# Changing a nanobody against the Anaerotruncus colihominis minor tail protein

A methionine stands out on one strand of the minor tail protein of Anaerotruncus colihominis, where all three CDR loops of the starting nanobody meet its flexible, nonpolar side chain. Every structure here is computed, as is every verdict on binding, and none has been measured.

Target sequence: MGFETFTKGMQDANEVLNRNFAAVETQLSSKAGAEPPQKFELPLAEGWTKYQQPYYQRNAFGEVTIWGSVKKDSAIGRGDVITTLPKGFWPPAPFETPAMKFVDGAPTAVMVFVHGNGQISTSATTSTGSAALSFIITYAGQ

Starting binder: QVQLVESGGGLVQAGGSLRLSCAASGSTLPILFMGWYRQAPGKQRELVAAIVLGVIIIYADSVKGRFTLSRDNAKNTVYLQMNSLKPEDTAVYYCNVYVDESYWGQGTQVTVSS

Co-folded model of the target and the binder:
Amino acid sequence: MGFETFTKGMQDANEVLNRNFAAVETQLSSKAGAEPPQKFELPLAEGWTKYQQPYYQRNAFGEVTIWGSVKKDSAIGRGDVITTLPKGFWPPAPFETPAMKFVDGAPTAVMVFVHGNGQISTSATTSTGSAALSFIITYAGQ
Amino acid sequence: QVQLVESGGGLVQAGGSLRLSCAASGSTLPILFMGWYRQAPGKQRELVAAIVLGVIIIYADSVKGRFTLSRDNAKNTVYLQMNSLKPEDTAVYYCNVYVDESYWGQGTQVTVSS
């Protein structure tokens, strides 16, 4: 059971949100003796640190969820790699999804790219450090 | 257009508490960021606390353990409970809400006397 992804400018986002929440409710109600999936600390690439501890997990149905906030103490370059997920957590195909950039400036939407080899990179750029990125990413695992 | 109504600021002694609120209205789109920045005289505006992407709660290091962010989704309102206030918390506090762009509140003064 996986979640639908969002794209910038998408119509009917409320219907996608409602379907995603209905999927969560169904998944929760179907767990007998439910043990939560184990979450793992997201392994951050050099130069990246947590802002709020990021995690990843894979549930019993093969859904991968990756969430949290990260920061870089130097300028963010377009295409910078934030993390590389271990095998078992890679997506079946690459995709882009929105994230929020914030801290010293007004918050703005940016994109993160989830690669087929488990790398996650960003389209965000900054001229200075201290920018933070927050994301919540969900997909069916391989 | 998004409209923001801020309240709850004021003068308080060090060690005291205040609760700020920010109510957002006028949006038909999901709120992607809702939180608080502050700016002291002669200083740059800084993030204090926010709810990001509806689920990720962020605090600046200087306020962790003293400030608590909460929300009421039915009212599109975020609250900042500020406990154990210090003189260095004195600033104008600005609500920020991101929907399709950033919207800023008018600001509310918080003054902490020693």
């Amino acid at each position: 059971m996986g979640f639908e992804t969002f794209t910038k400018g998408m119509q009917d986002a409320n219907e996608v949100l409602n379907r995603n929440f209905a999927a969560v409710e169904t998944q929760l109600s179907s767990k007998a003796g439910a043990e939560p999936p184990q979450k793992f600390e997201l392994p951050l690439a050099e130069g990246w640190t947590k802002y709020q501890q990021p995690y990843y997990q894979r549930n019993a149905f093969g859904e991968v969820t990756i969430w949290g906030s990260v920061k870089k103490d130097s300028a963010i370059g377009r295409g910078d790699v934030i993390t590389t997920l271990p095998k078992g957590f890679w997506p079946p195909a690459p995709f882009e999804t929105p994230a929020m950039k914030f801290v010293d400036g007004a918050p703005t939407a940016v994109m993160v790219f989830v690669h087929g080899n488990g790398q996650i990179s960003t389209s965000a750029t900054t001229s200075t450090g201290s920018a933070a990125l927050s994301f919540i990413i969900t997909y069916a695992g391989q | 257009q998004v409209q923001l109504v801020e309240s709850g600021g004021g003068l308080v002694q060090a060690g005291g508490s205040l609760r700020l609120s920010c109510a957002a209205s006028g949006s038909t789109l999901p709120i992607l960021f809702m939180g608080w920045y502050r700016q002291a005289p002669g200083k740059q505006r800084e993030l204090v606390a926010a709810i990001v992407l509806g689920v990720i709660i962020i605090y600046a290091d200087s306020v962790k353990g003293r400030f608590t962010l909460s929300r009421d989704n039915a009212k599109n309102t975020v609250y900042l409970q500020m406990n154990s206030l210090k003189p260095e918390d004195t600033a104008v506090y600005y609500c920020n809400v991101y929907v399709d762009e950033s919207y800023w509140g008018q600001g509310t003064q918080v003054t902490v006397s020693s």

Numbering runs sequentially along each chain, with no antibody scheme. The methionine is the target's Met100. Near it lie Phe102, a loop from Val103 to Pro107, and strands carrying Tyr51, Gln52, Gly68 and Ser134 to Ile136.

## Leu53→Phe

Leu53→Phe on the binder leaves predicted binding level with the starting design. In CDR2, leucine rests against the target's Met100, Phe135 and Ile136. Phenylalanine keeps these and reaches Ala99, while the binder's Val52 loses touch with target Phe102. Either large hydrophobic side chain seems to suit this patch. Leucine stays.

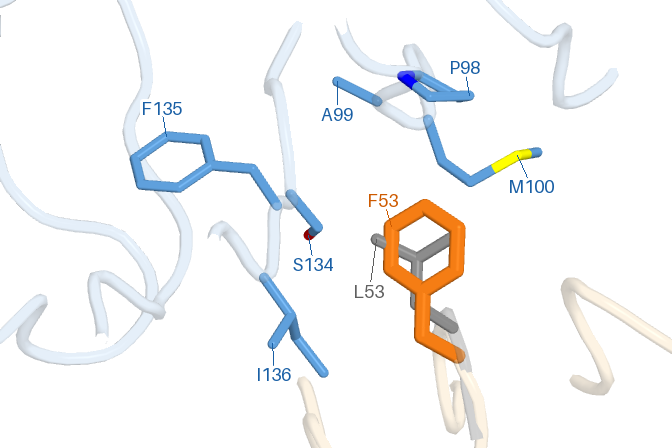
Leu53→Phe near target Ala99, Met100, Phe135 and Ile136, with the old side chain gray, the new one orange and target residues blue. Only one of the repeated predictions is pictured each time, with dashes for its possible hydrogen bonds; the description keeps to bonds found in a majority of the models.

## Val52→Gly

With Val52→Gly, the binder is expected to bind far less strongly. This CDR2 valine sits against the target's Met100, Phe102 and Ser134, and the variant has no reliable pose. Removing the side chain probably leaves a gap and loosens the loop.

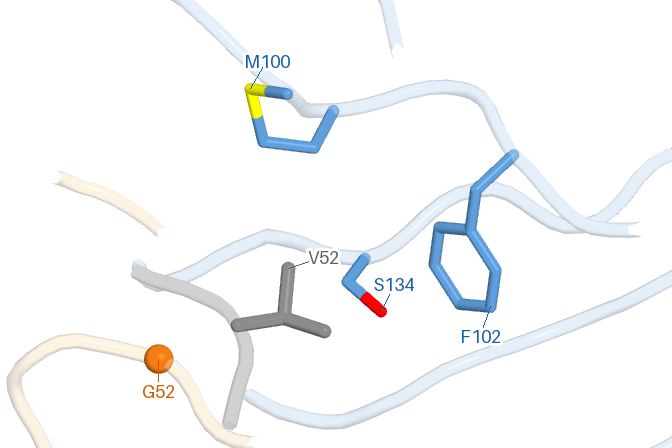
Val52→Gly, overlaid on the earlier pose, with target Met100, Phe102 and Ser134.

## Leu32→Val, Phe33→Ile and Val52→Ile

If Leu32→Val, Phe33→Ile and Val52→Ile go ahead, the starting design is predicted to remain much the better binder. In CDR1, Leu32 touches target Met100, and Phe33 lies against Phe102 and Pro107. The variant cannot be placed with confidence. All three replacements are hydrophobic, suggesting that shape matters too, but no single change can be blamed.

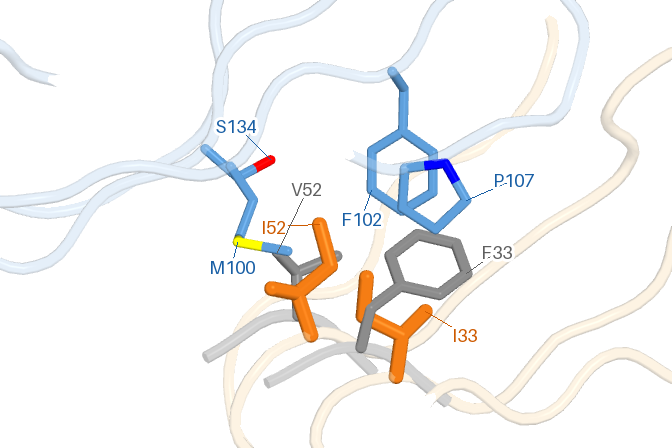
Val52→Ile and Phe33→Ile with target Met100, Phe102, Pro107 and Ser134.

## Leu32→Pro

Leu32→Pro sends predicted binding sharply down from the starting design, and no dependable pose emerges. Proline lacks the reach that brings leucine to target Met100, and its ring may also distort CDR1.

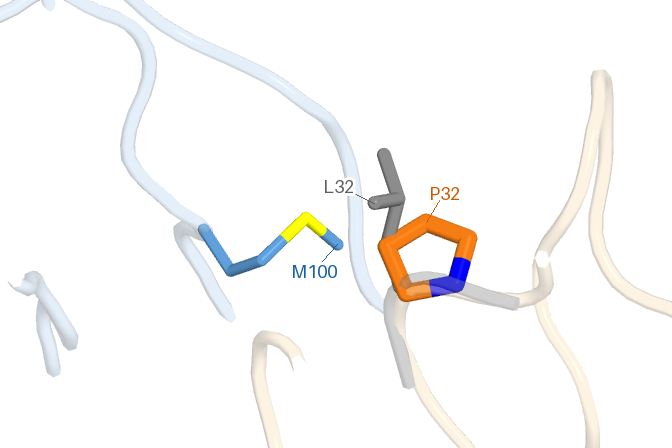
Leu32→Pro beside target Met100.

## Leu53→Ser

Given Leu53→Ser, the binder is expected to bind less strongly. Serine gives up the target's Met100 and Phe135 and only grazes Ile136, and the binder's Val52 again loses target Phe102. A small polar group probably leaves uncovered a surface that leucine and phenylalanine both bury.

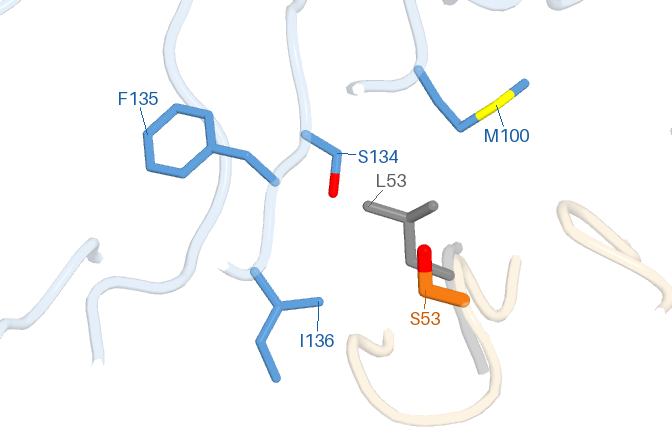
Leu53→Ser with target Met100, Ser134, Phe135 and Ile136.

## Ile56→Asn

With Ile56→Asn, the starting design is outperformed in the prediction. In CDR2, isoleucine simply leans on the target's Gly68, Ser134 and Phe135. Asparagine nestles against Gln52 and Gly68, and hydrogen-bonds to Gln52, Ser134 and the backbone of Gly68 and Phe135. Its amide both donates and accepts, which likely suits these polar groups better than a hydrocarbon does. The binder's Val52 loses target Phe102 here too, so that loss need not be costly. Asn56 is carried forward.

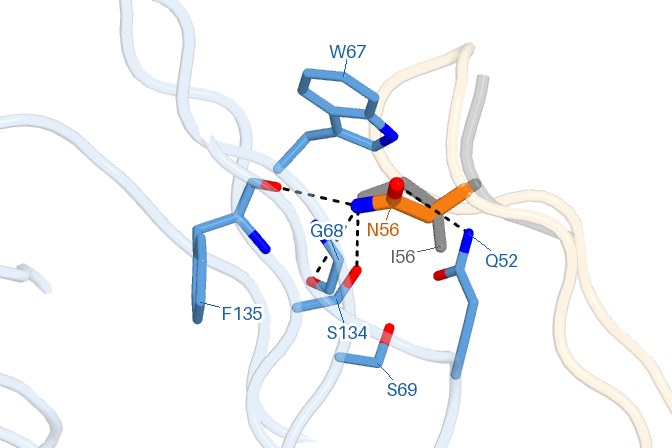
Ile56→Asn among target Gln52, Gly68, Ser134 and Phe135.

## Leu53→Phe alongside Asn56

Leu53→Phe now leaves predicted binding flat against the best design so far. The ring adds the target's Ala99 and Ser134 to leucine's partners, but the wider contact brings no clear gain. Leucine is retained.

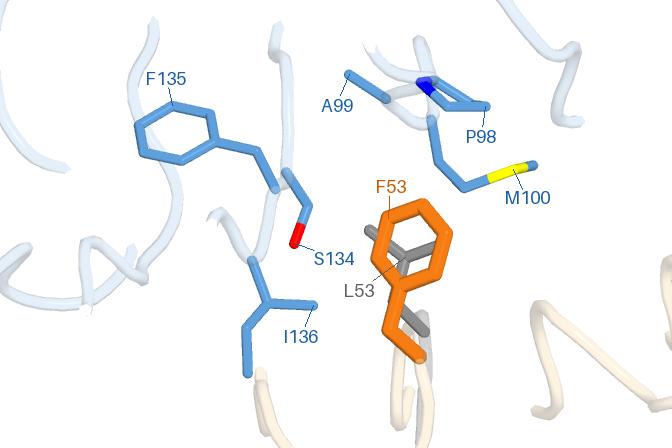
Leu53→Phe with target Ala99, Met100, Ser134, Phe135 and Ile136.

## Leu53→Thr, Ile57→Val and Tyr98→Arg

Changed by Leu53→Thr, Ile57→Val and Tyr98→Arg, the binder is expected to bind far more weakly, and its pose becomes uncertain. Ile57 in CDR2 only brushes target Gln52, whereas Tyr98 in CDR3 spans the target's Met100, Pro107, Thr108 and Ala109. Shortening Leu53 and putting a charge on a largely nonpolar surface are both plausible costs, though this variant cannot separate them.

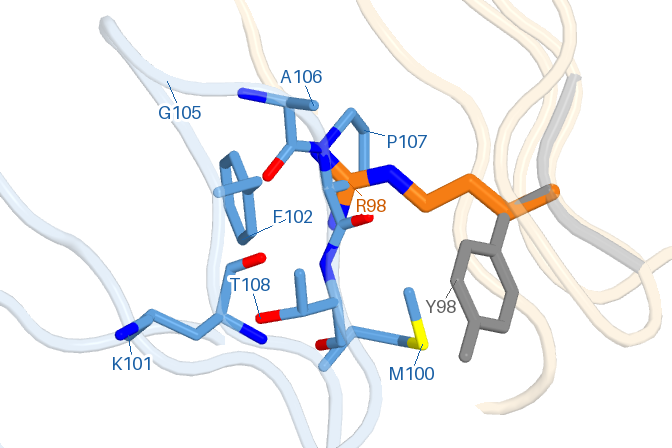
Tyr98→Arg, overlaid on the earlier pose, near target Met100, Pro107 and Thr108.

## Ile58→Val

If Ile58→Val goes ahead, the best design so far is predicted to be surpassed. With Asn56 present, this CDR2 isoleucine touches the target's Tyr51, Gln52 and Phe102. Valine, one carbon smaller, keeps the aromatic partners and releases Gln52. It may ease crowding where Asn56 bonds, but the contacts alone do not explain the gain. Val58 is kept.

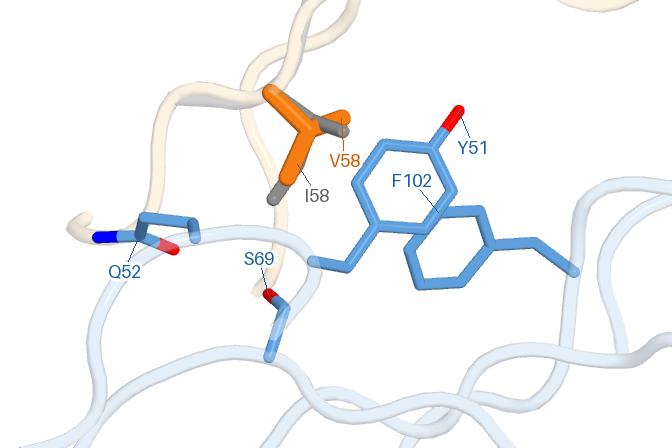
Ile58→Val with target Tyr51, Gln52 and Phe102.

## Tyr98→Ser

Tyr98→Ser takes computed binding far below the best design so far. Serine loses the target's Thr108 and Ala109 and scarcely reaches Met100 and Pro107. The binder's Phe33 picks up Met100, without making up the loss. Tyrosine's broad ring appears to matter because it bridges the methionine and the proline loop.

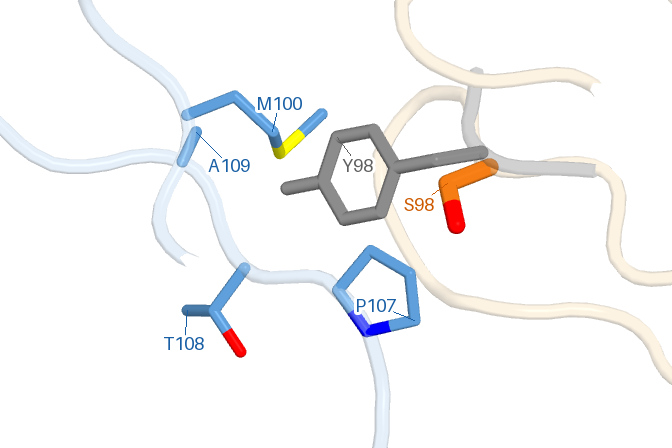
Tyr98→Ser with target Met100, Pro107, Thr108 and Ala109.

## Val52→Pro

With Val52→Pro, the binder is expected to bind much less strongly, and no trustworthy pose is found. Proline is close to valine in size, but removes a backbone NH and restricts the chain. Together with the glycine result, this suggests that valine supports the shape of CDR2 as well as touching target Met100 and Ser134.

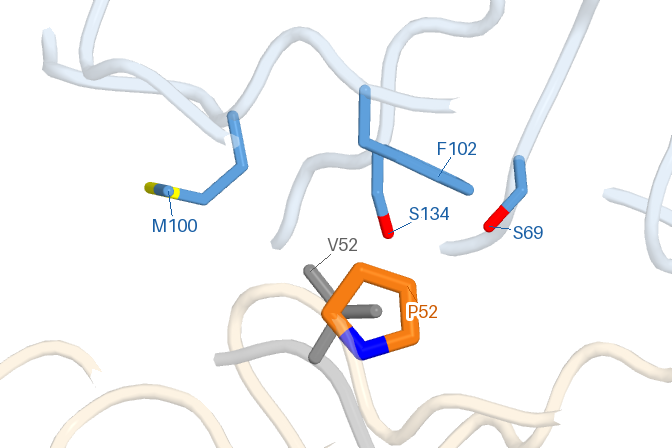
Val52→Pro, overlaid on the earlier pose, with target Met100, Phe102 and Ser134.

## Leu53→Phe alongside Asn56 and Val58

If Leu53→Phe is made on this background, the best design so far is matched in predicted binding. The ring again extends leucine's footprint to the target's Ala99 and Ser134. Leucine apparently covers enough of the patch already, and it stays.

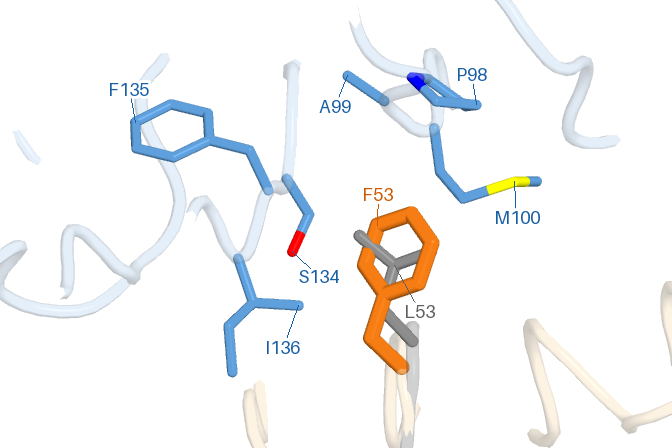
Leu53→Phe beside target Ala99, Met100, Ser134, Phe135 and Ile136.

## Leu29→Gly, Glu101→Thr and Ser102→Asn

Leu29→Gly, Glu101→Thr and Ser102→Asn together raise predicted binding above the best design so far. Binder positions 29 in CDR1 and 101 in CDR3 make no lasting target contact before or after. Asn102 in CDR3 keeps serine's hydrogen bond to the backbone of target Pro107 and also packs against that residue. Elsewhere, the backbone of binder Tyr59 gains a hydrogen bond to target Tyr51, while binder Tyr98 loses Thr108. The added contacts may help, but credit cannot go to any one change. All three are carried forward.

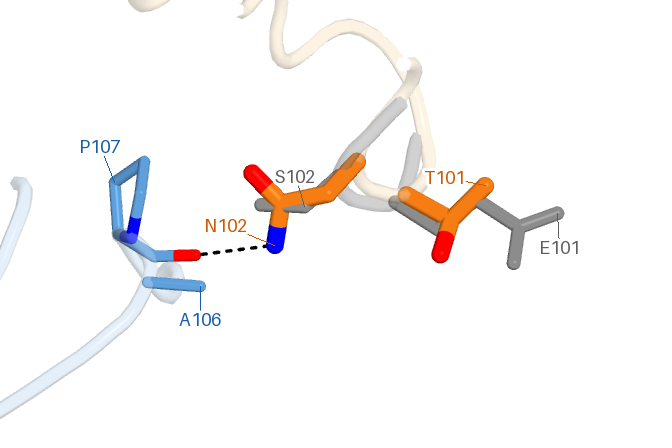
Ser102→Asn and Glu101→Thr near target Ala106 and Pro107.

## Phe33→Trp, Leu53→Thr and Tyr59→Phe

With Phe33→Trp, Leu53→Thr and Tyr59→Phe, the binder is expected to bind less strongly. Tryptophan adds target Met100 to Phe102 and Pro107, threonine holds only Ile136, and Phe59 keeps the backbone bond to Tyr51. Binder Leu47 loses target Tyr51, Asn56 loses its bond to Gln52, and Tyr98 loses Pro107. Threonine's retreat resembles serine's, but the bulkier tryptophan could also shift the interface, so the cause is unresolved.

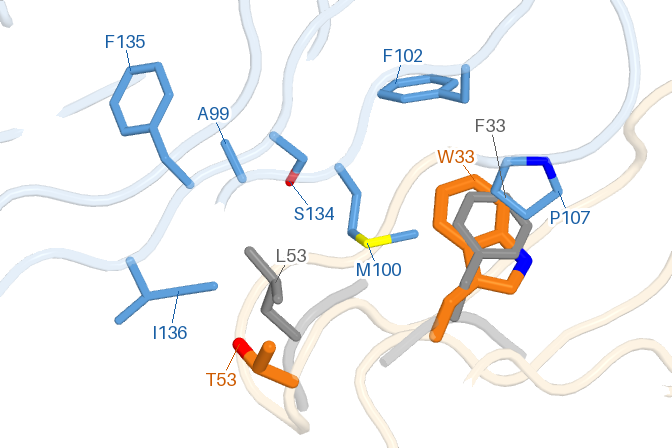
Phe33→Trp and Leu53→Thr with target Met100, Phe102, Pro107, Phe135 and Ile136.

## Tyr59→Phe

If Tyr59→Phe goes ahead alone, it is predicted to equal the best design so far. This CDR2 residue bonds to target Tyr51 through its backbone in both versions, which likely makes the hydroxyl dispensable. That points to the other two changes in the preceding variant. Tyrosine stays.

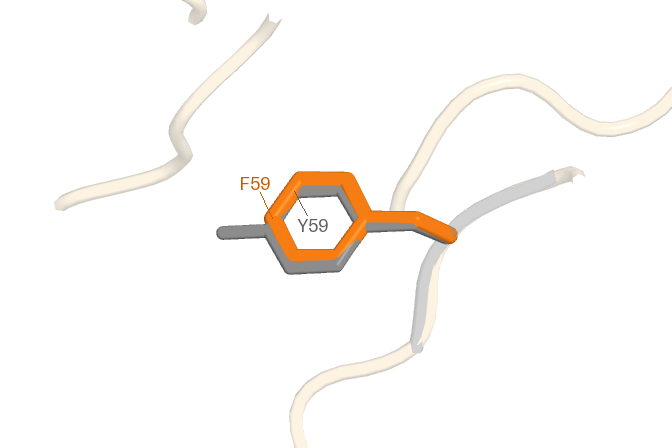
Tyr59→Phe, with no target residue close enough to be drawn.

## Leu32→Ile

Leu32→Ile brings predicted binding down from the best design so far. Both side chains touch target Met100, and binder Phe33 gains that contact too, so the contacts do not account for the drop. Branching next to the backbone may fit CDR1 less well. Leucine stays.

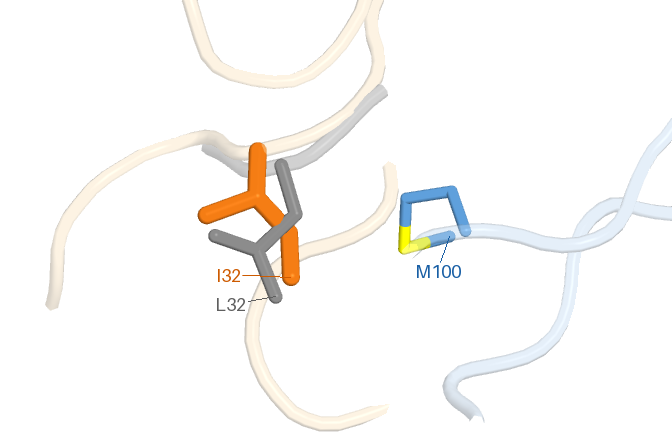
Leu32→Ile beside target Met100.

## What the predictions favor

The best design overall carries Leu29→Gly, Ile56→Asn, Ile58→Val, Glu101→Thr and Ser102→Asn. It is predicted to bind far better than the start, with a confidently modelled interface.

Final binder: QVQLVESGGGLVQAGGSLRLSCAASGSTGPILFMGWYRQAPGKQRELVAAIVLGVNIVYADSVKGRFTLSRDNAKNTVYLQMNSLKPEDTAVYYCNVYVDTNYWGQGTQVTVSS

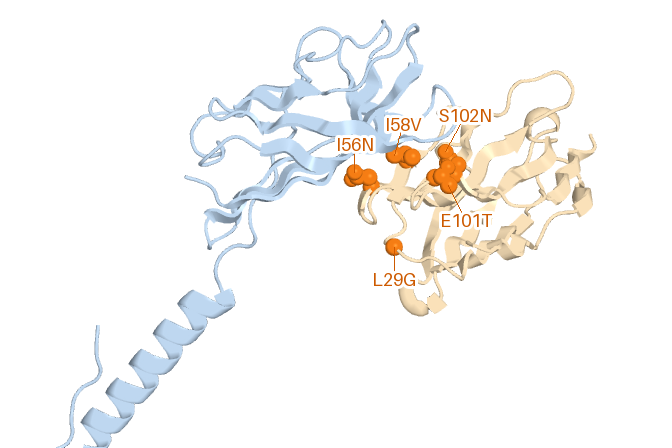
The final complex, with the target pale blue, the binder pale orange and side chains that differ from the start as orange spheres.

The predictions favor a well-fitted hydrophobic rim around target Met100: binder Leu32, Val52, leucine or phenylalanine at 53, and the ring of Tyr98. Toward the target's Gln52, Ser134 and nearby backbone, they favor an amide at binder position 56. At 58, compact valine suits the target's Tyr51 and Phe102, while 59 accepts tyrosine or phenylalanine.

The target's proline loop is held by binder Phe33, Asn96, Tyr98 and Asn102, with framework Tyr37 bonding to the backbone of Gly105 and Trp104 resting on Ala106. Of these, only Tyr98 is tested alone.

The changes to avoid, on these predictions, are small polar residues at binder positions 53 and 98, glycine or proline at 52, and proline or even isoleucine at 32. Matching the shape and polarity of each patch appears to count for more than adding bulk.